Biochemist: Which surface does the binder cover? The target is a SEA domain-containing protein from Filarioidea, and the binder is a 68-residue minibinder.

Target sequence: MAFITIKFPSSSPSSSSRTDRPPYPFDFTTFLPNFTTQPFAPIFPTPHKPAITTPPNPTDRLQKRTFLCHMYLLNKANEAYVDHNHFEYRQASQMIQNAIYRQLKRSPLQPYLENVYVWYLYNSDPHLAVEFSIVLLLPSRSNIGLTSVRNVFISILPEIEEQLNGAQIDRDSISIQYLYRN

Starting binder: MKIISKRQLKDRIDFRRRARLIPFAIPYFANKKKGEVTDEDEKEFRKVKGKMSSRDIQIAEFIVKIAQ

Computed backbone of the complex, before any changes:
Amino acid sequence: MAFITIKFPSSSPSSSSRTDRPPYPFDFTTFLPNFTTQPFAPIFPTPHKPAITTPPNPTDRLQKRTFLCHMYLLNKANEAYVDHNHFEYRQASQMIQNAIYRQLKRSPLQPYLENVYVWYLYNSDPHLAVEFSIVLLLPSRSNIGLTSVRNVFISILPEIEEQLNGAQIDRDSISIQYLYRN
Amino acid sequence: MKIISKRQLKDRIDFRRRARLIPFAIPYFANKKKGEVTDEDEKEFRKVKGKMSSRDIQIAEFIVKIAQ
Repeated sequence: MAFITIKFPSSSPSSSSRTDRPPYPFDFTTFLPNFTTQPFAPIFPTPHKPAITTPPNPTDRLQKRTFLCHMYLLNKANEAYVDHNHFEYRQASQMIQNAIYRQLKRSPLQPYLENVYVWYLYNSDPHLAVEFSIVLLLPSRSNIGLTSVRNVFISILPEIEEQLNGAQIDRDSISIQYLYRN
Repeated sequence: MKIISKRQLKDRIDFRRRARLIPFAIPYFANKKKGEVTDEDEKEFRKVKGKMSSRDIQIAEFIVKIAQ
């Protein structure tokens, strides 16, 4: 294996500590068995789920804006991920997707976040490359764009890393581009 | 100074290609899902199909499925 080592400022040199519980969002017994009002993490930023929208405000015409993202999980390449039908690929994909979604739901993007989808994992030895999309519902005149999404995503990296058992994300590898732009 | 490995450079180029080309394939797959593919949809998809890997095409089709 031959590659040129990426040098970057030591922005994440010591994020090796882990939590005392598994980060599996799919395991309902870990975080959901005590309440079922929402299928996601125990965070309830709103007290109710019904459509409580007041009369449509000037920005009620929401548009989907999809951001395509690429990043590396350092030293997380795994030979089992070569076969995308393999259980371990599907499990890793779901774990990463849930970690990103959960932490974005706890971020300033929460009001706009519709979904996160991991659609491609591949080995870039020794790292795991992750390609995913962030789907936001934004007013047509929103100021939220690539810079805003990038800054928010970088700000929640430590929480995502912790949820992934201390996996380290290469901050300098994060690339974000619009989907559905001309 | 940041130094990028040959593998990382290839990955970056491949990702930029996917991000640029997939949007042109999406209308074809969206209309195919509805059974409403037009001759224009076929023509526009044909322009990019030869530049896309089979994986790029699978990703485009997947995006249509999750966007609907």

Structural biologist: Its first and third helices lie across the target's strands and neighbouring loops, a face rich in aromatics such as Y72, W119, Y120 and Y122. All structures and effects on binding here are a model's predictions, not measurements.

Biochemist: Is R to Y at position 18, in the binder's first helix, expected to keep, gain or lose binding?

Structural biologist: Likely to lose a great deal. R18 rests on target Y120 and forms a salt bridge with target E131. Tyrosine cannot supply that charge, which may explain why this mutant has no reliable placement.

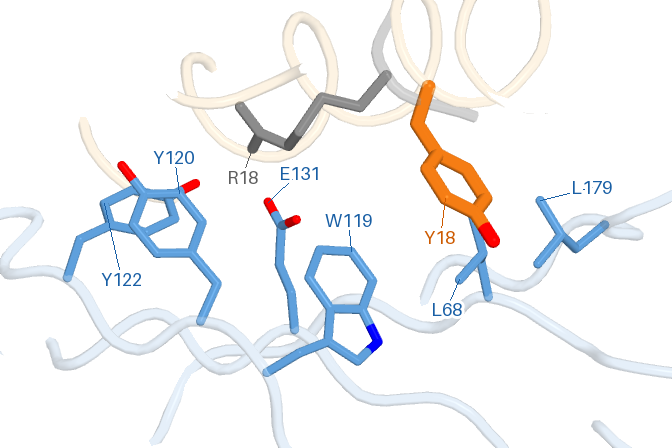
R to Y at position 18, overlaid on the earlier pose near target Y120 and E131, with the old side chain gray, the new orange and target residues blue. Only one of the repeated predictions is pictured each time, with dashes for its possible hydrogen bonds; only those that persist from model to model count as bonds in the text.

Biochemist: How does K to Q at position 2, in the opening loop, change affinity?

Structural biologist: Probably very little. Lysine leans on target D172, while glutamine only grazes D170 and D172. The positive charge seems dispensable, and the starting design remains the running best.

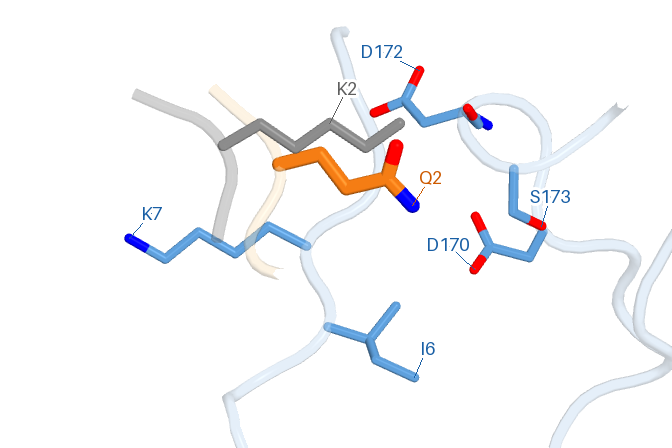
K to Q at position 2, with target D170 and D172.

Biochemist: Your call on D to E at position 11, in the first helix: keep, cut or indifferent?

Structural biologist: Keep; predicted binding improves, making this the running best. Both acids hydrogen-bond to target Y72 and S124 and pack against Y122. The binder shifts, loosening its contact with target Y120, while its Q8 gains hydrogen bonds to Y72 and S124. Glutamate's extra carbon may let the helix settle more favorably.

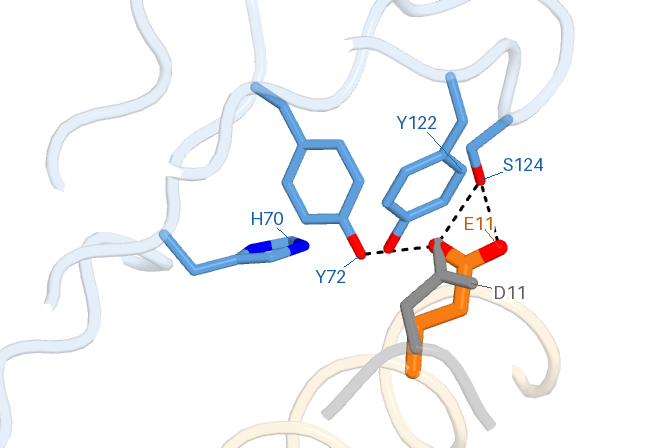
D to E at position 11, with target Y72, Y122 and S124.

Biochemist: Is F to R at position 62, in the third helix, bad news?

Structural biologist: Yes, predicted binding suffers badly. Phenylalanine lies against target Y117 and W119. Arginine still touches W119 and hydrogen-bonds to its backbone, but leaves Y117, and the binder moves, breaking its Q8 hydrogen bonds. This aromatic patch apparently prefers a ring to a charge.

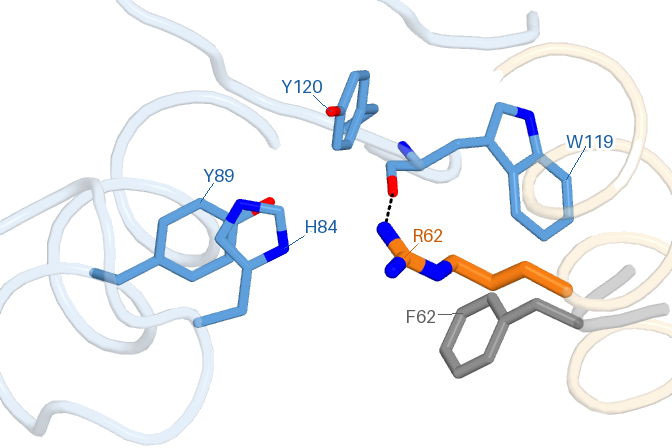
F to R at position 62, with the old binder overlaid on the new pose near target W119 and Y120.

Biochemist: Should Q to D at position 8, in the first helix, keep, gain or lose binding?

Structural biologist: Likely to lose it heavily. Q8 packs on target Y72 and hydrogen-bonds with Y72 and S124, whereas the mutant finds no convincing pose. Aspartate is shorter and its side chain cannot donate a hydrogen bond, so it probably cannot sustain that network.

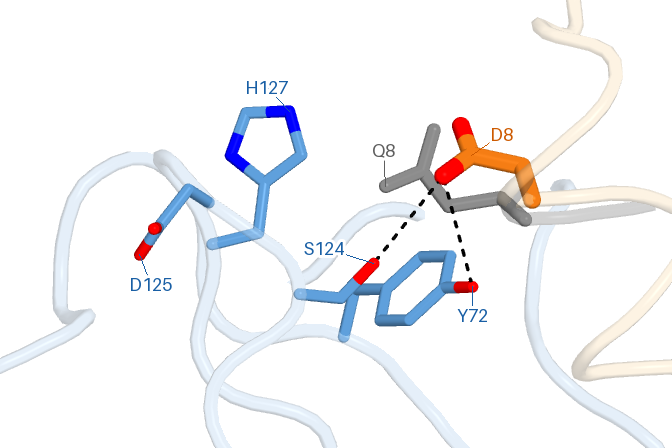
Q to D at position 8, with target Y72, S124 and D125.

Biochemist: What does F to Q at position 24, further along that helix, do to affinity?

Structural biologist: Probably lowers it sharply. F24 packs against target R181, but glutamine finds no lasting partner. The binder shifts and again loses its Q8 hydrogen bonds. The ring may help hold the whole helix in position.

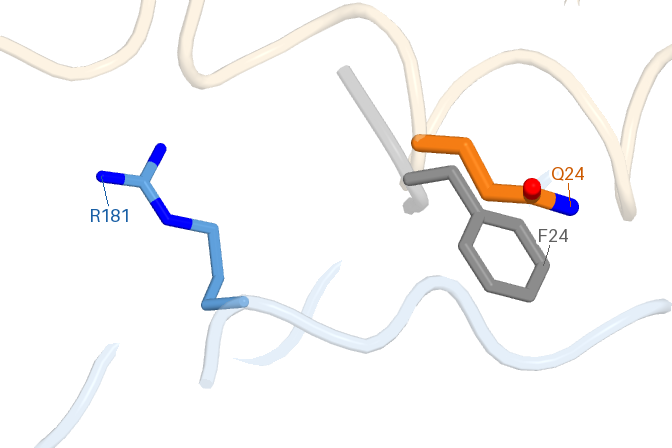
F to Q at position 24, with target R181.

Biochemist: Keep or cut P to S at position 23, next door?

Structural biologist: Keep; modelled binding improves, so serine joins E11 in the running best. Proline packs against target L179 and R181, while serine hydrogen-bonds to the backbone of Y180. That bond may help, as may relieving the strain proline puts on a helix.

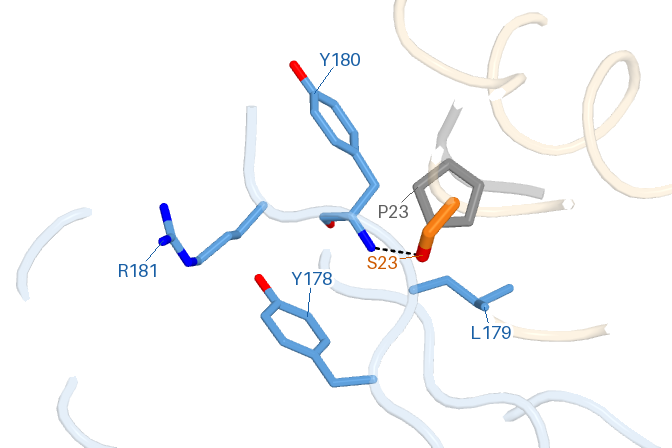
P to S at position 23, with target L179, Y180 and R181.

Biochemist: Is Q to L at position 8, together with I to E at position 26, bad news?

Structural biologist: Yes, predicted binding falls steeply. Leucine touches target Y72 and S173 but lacks glutamine's hydrogen bonds. I26, in the same helix, only brushes target L179 and Y180, and glutamate holds no contact as the binder shifts. Losing Q8 fits the aspartate result, though either replacement could be responsible.

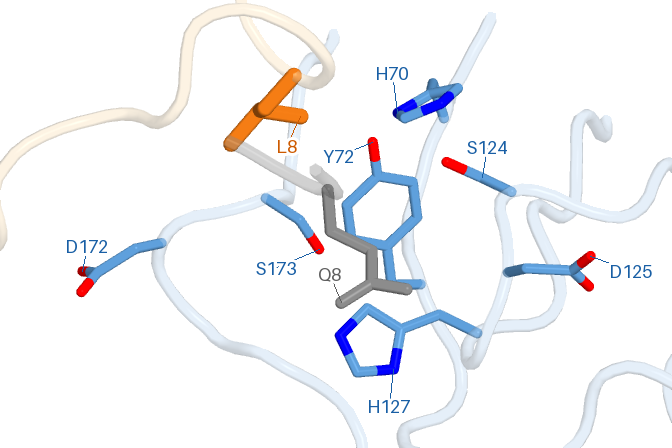
Q to L at position 8, with target Y72, S124 and S173.

Biochemist: Do you expect a gain or a loss from F to M at position 15, midway along the first helix?

Structural biologist: Likely a large loss. F15 sits among target L68, C69, H70, E131, S175 and Q177. Methionine retains only L68, H70 and E131, and the pose changes. A flexible chain presumably fills this site less well than a broad, rigid ring.

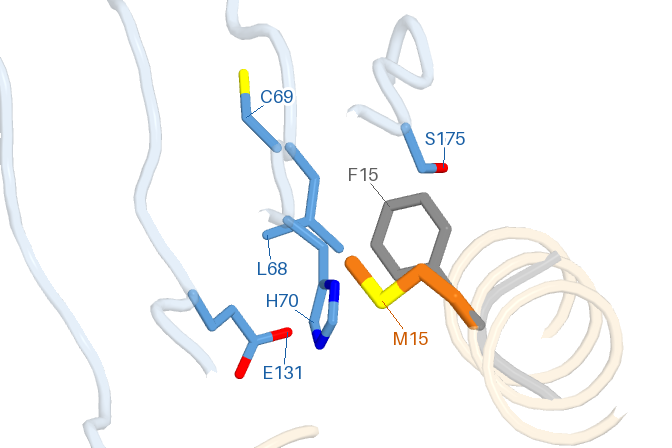
F to M at position 15, with the old binder overlaid on the new pose near target L68, H70 and E131.

Biochemist: How does A to S at position 67, ending the third helix, affect affinity?

Structural biologist: Probably leaves it about unchanged. Alanine skims target K64, while serine touches R181. This edge seems to tolerate either small residue, and alanine stays.

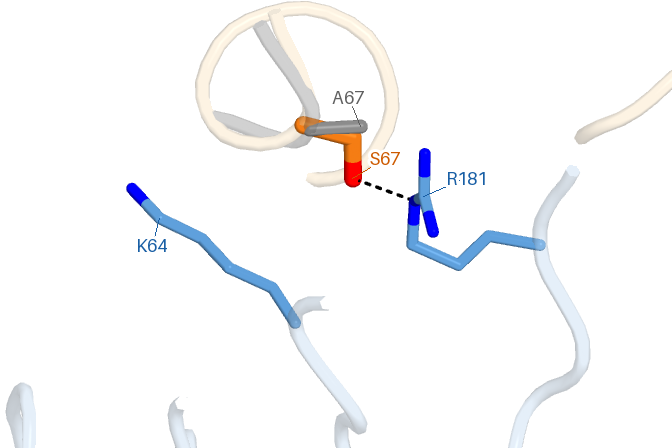
A to S at position 67, with the old binder overlaid on the new pose near target K64 and R181.

Biochemist: And your call on S to D at position 54, early in that helix?

Structural biologist: Indifferent; predicted binding is flat. Neither residue has a steady contact with the target, so the added charge probably has little to act on. Serine stays.

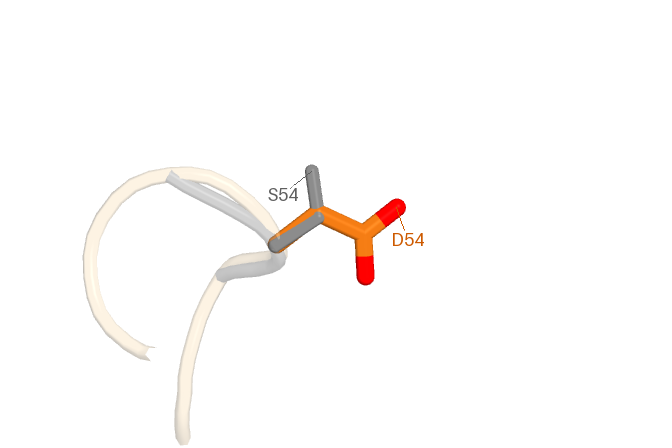
S to D at position 54, with no target residue close enough to draw.

Biochemist: Does E to Y at position 11 spell trouble?

Structural biologist: Yes, modelled binding suffers greatly. In the running best, E11 hydrogen-bonds to target Y72, Y122 and S124. Tyrosine instead packs on H70 and bonds to E131, and the binder is displaced. That cluster of hydroxyls seems to suit a carboxylate far better than a bulky ring.

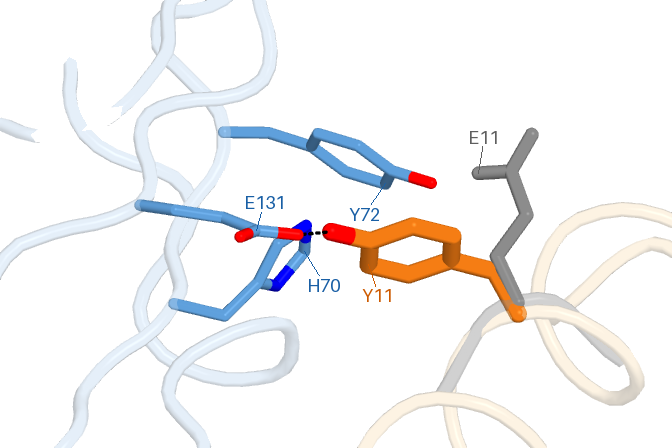
E to Y at position 11, with the old binder overlaid on the new pose near target H70, Y72 and E131.

Biochemist: Would I to F at position 59, in the third helix, keep, gain or lose binding?

Structural biologist: Likely to keep it about level. Isoleucine packs on target W119, and phenylalanine also reaches L68, S133 and L179. However, binder I63 and I66 lose touch with target T66 and V135, so gains and losses may cancel. Isoleucine stays.

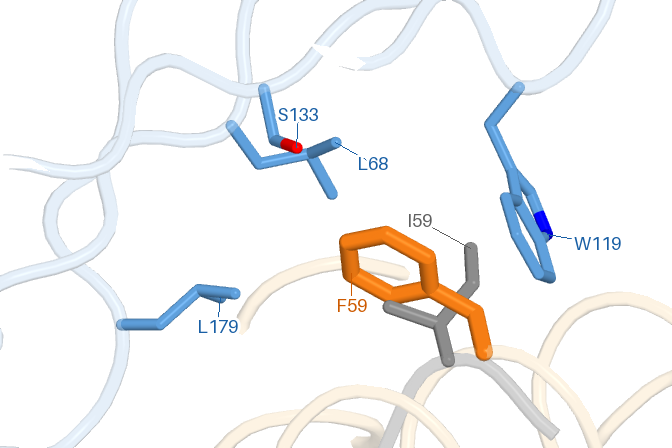
I to F at position 59, with target L68, W119, S133 and L179.

Biochemist: How do R to L at position 12 and I to V at position 63 together change affinity?

Structural biologist: They probably raise it, and both enter the running best. In the first helix, leucine gives up arginine's hydrogen bond to the target's S173 backbone, keeps packing on Y72 and S173, and adds H70. In the third, valine touches target T66 as isoleucine does. Binder R7 and Q8 also gain bonds to the target's D125 backbone. Leucine may suit those rings, but neither replacement can be credited alone.

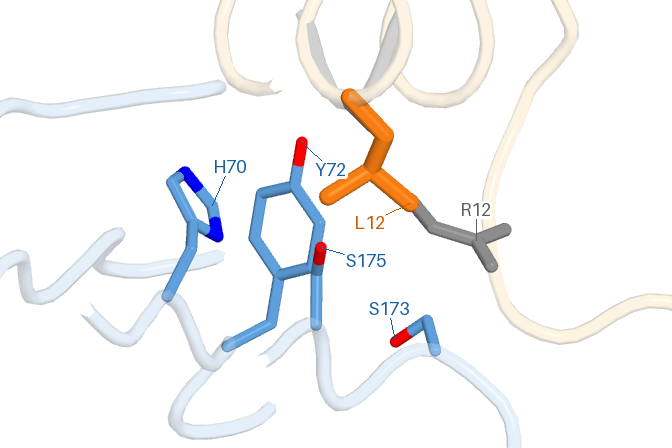
R to L at position 12, with the old binder overlaid on the new pose near target H70, Y72 and S173.

Biochemist: Keep or cut A to V at position 30, late in the first helix?

Structural biologist: Cut; predicted binding worsens greatly. Neither residue steadily touches the target, so direct contacts don't explain it. The binder shifts, and its I4 leaves target Y72 and S173. Branched valine might disturb the binder's own fold.

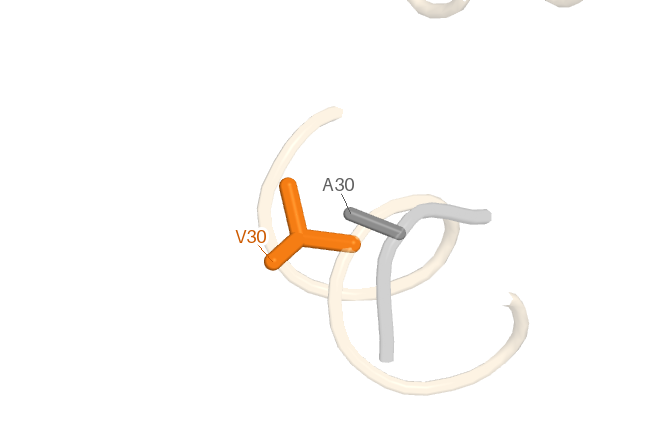
A to V at position 30, with the old binder overlaid on the new pose and no target residue close enough to draw.

Biochemist: Is A to S at position 67 bad news on the current running best?

Structural biologist: No, the prediction is neutral again. The pose shifts, but both residues merely graze target K64, and alanine stays.

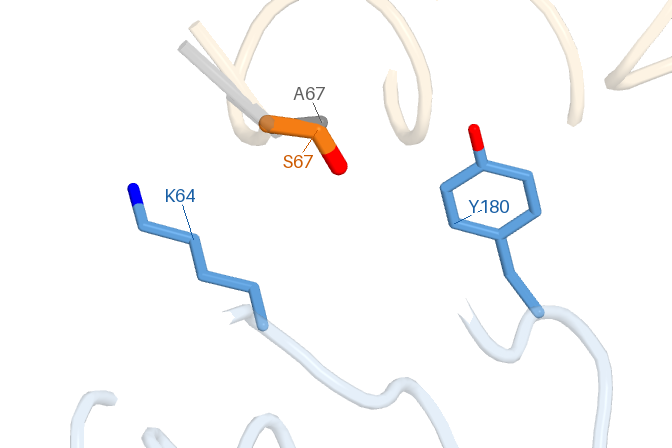
A to S at position 67, with the old binder overlaid on the new pose near target K64 and Y180.

Biochemist: Which design is best overall?

Structural biologist: The one carrying E11, L12, S23 and V63. It is predicted to bind far better than the start, with a confidently modelled interface.

Final binder: MKIISKRQLKELIDFRRRARLISFAIPYFANKKKGEVTDEDEKEFRKVKGKMSSRDIQIAEFVVKIAQ

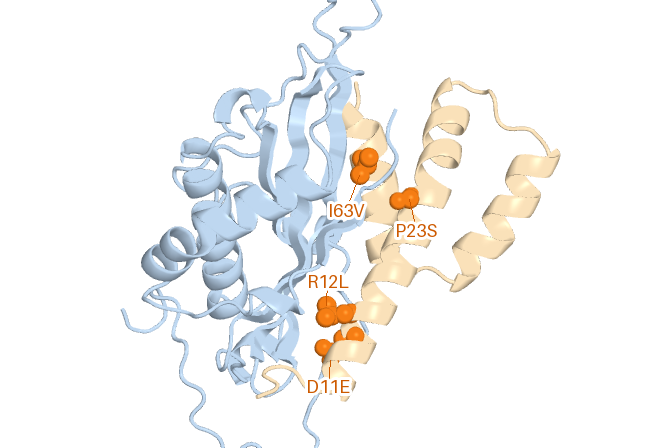
The final complex, with the target pale blue, the binder pale orange and side chains that differ from the start as orange spheres.

Biochemist: So what does this target want from a binder?

Structural biologist: The predictions favor a first helix with glutamine at 8 and glutamate at 11, hydrogen-bonding around target Y72 and S124. They favor phenylalanine at 15 against target L68 and H70, arginine at 18 opposite target E131, and serine at 23 beside the backbone around target L179. Phenylalanine is preferred at 24, and at 62 against target Y117 and W119. Leucine at 12 and valine at 63 are supported only as a pair, while positions 2, 54, 59 and 67 tolerate the replacements tried.

The predictions argue against aspartate at 8, tyrosine at 11 or 18, trading away the rings at 15, 24 or 62, and valine at 30, even though that position lies off the interface.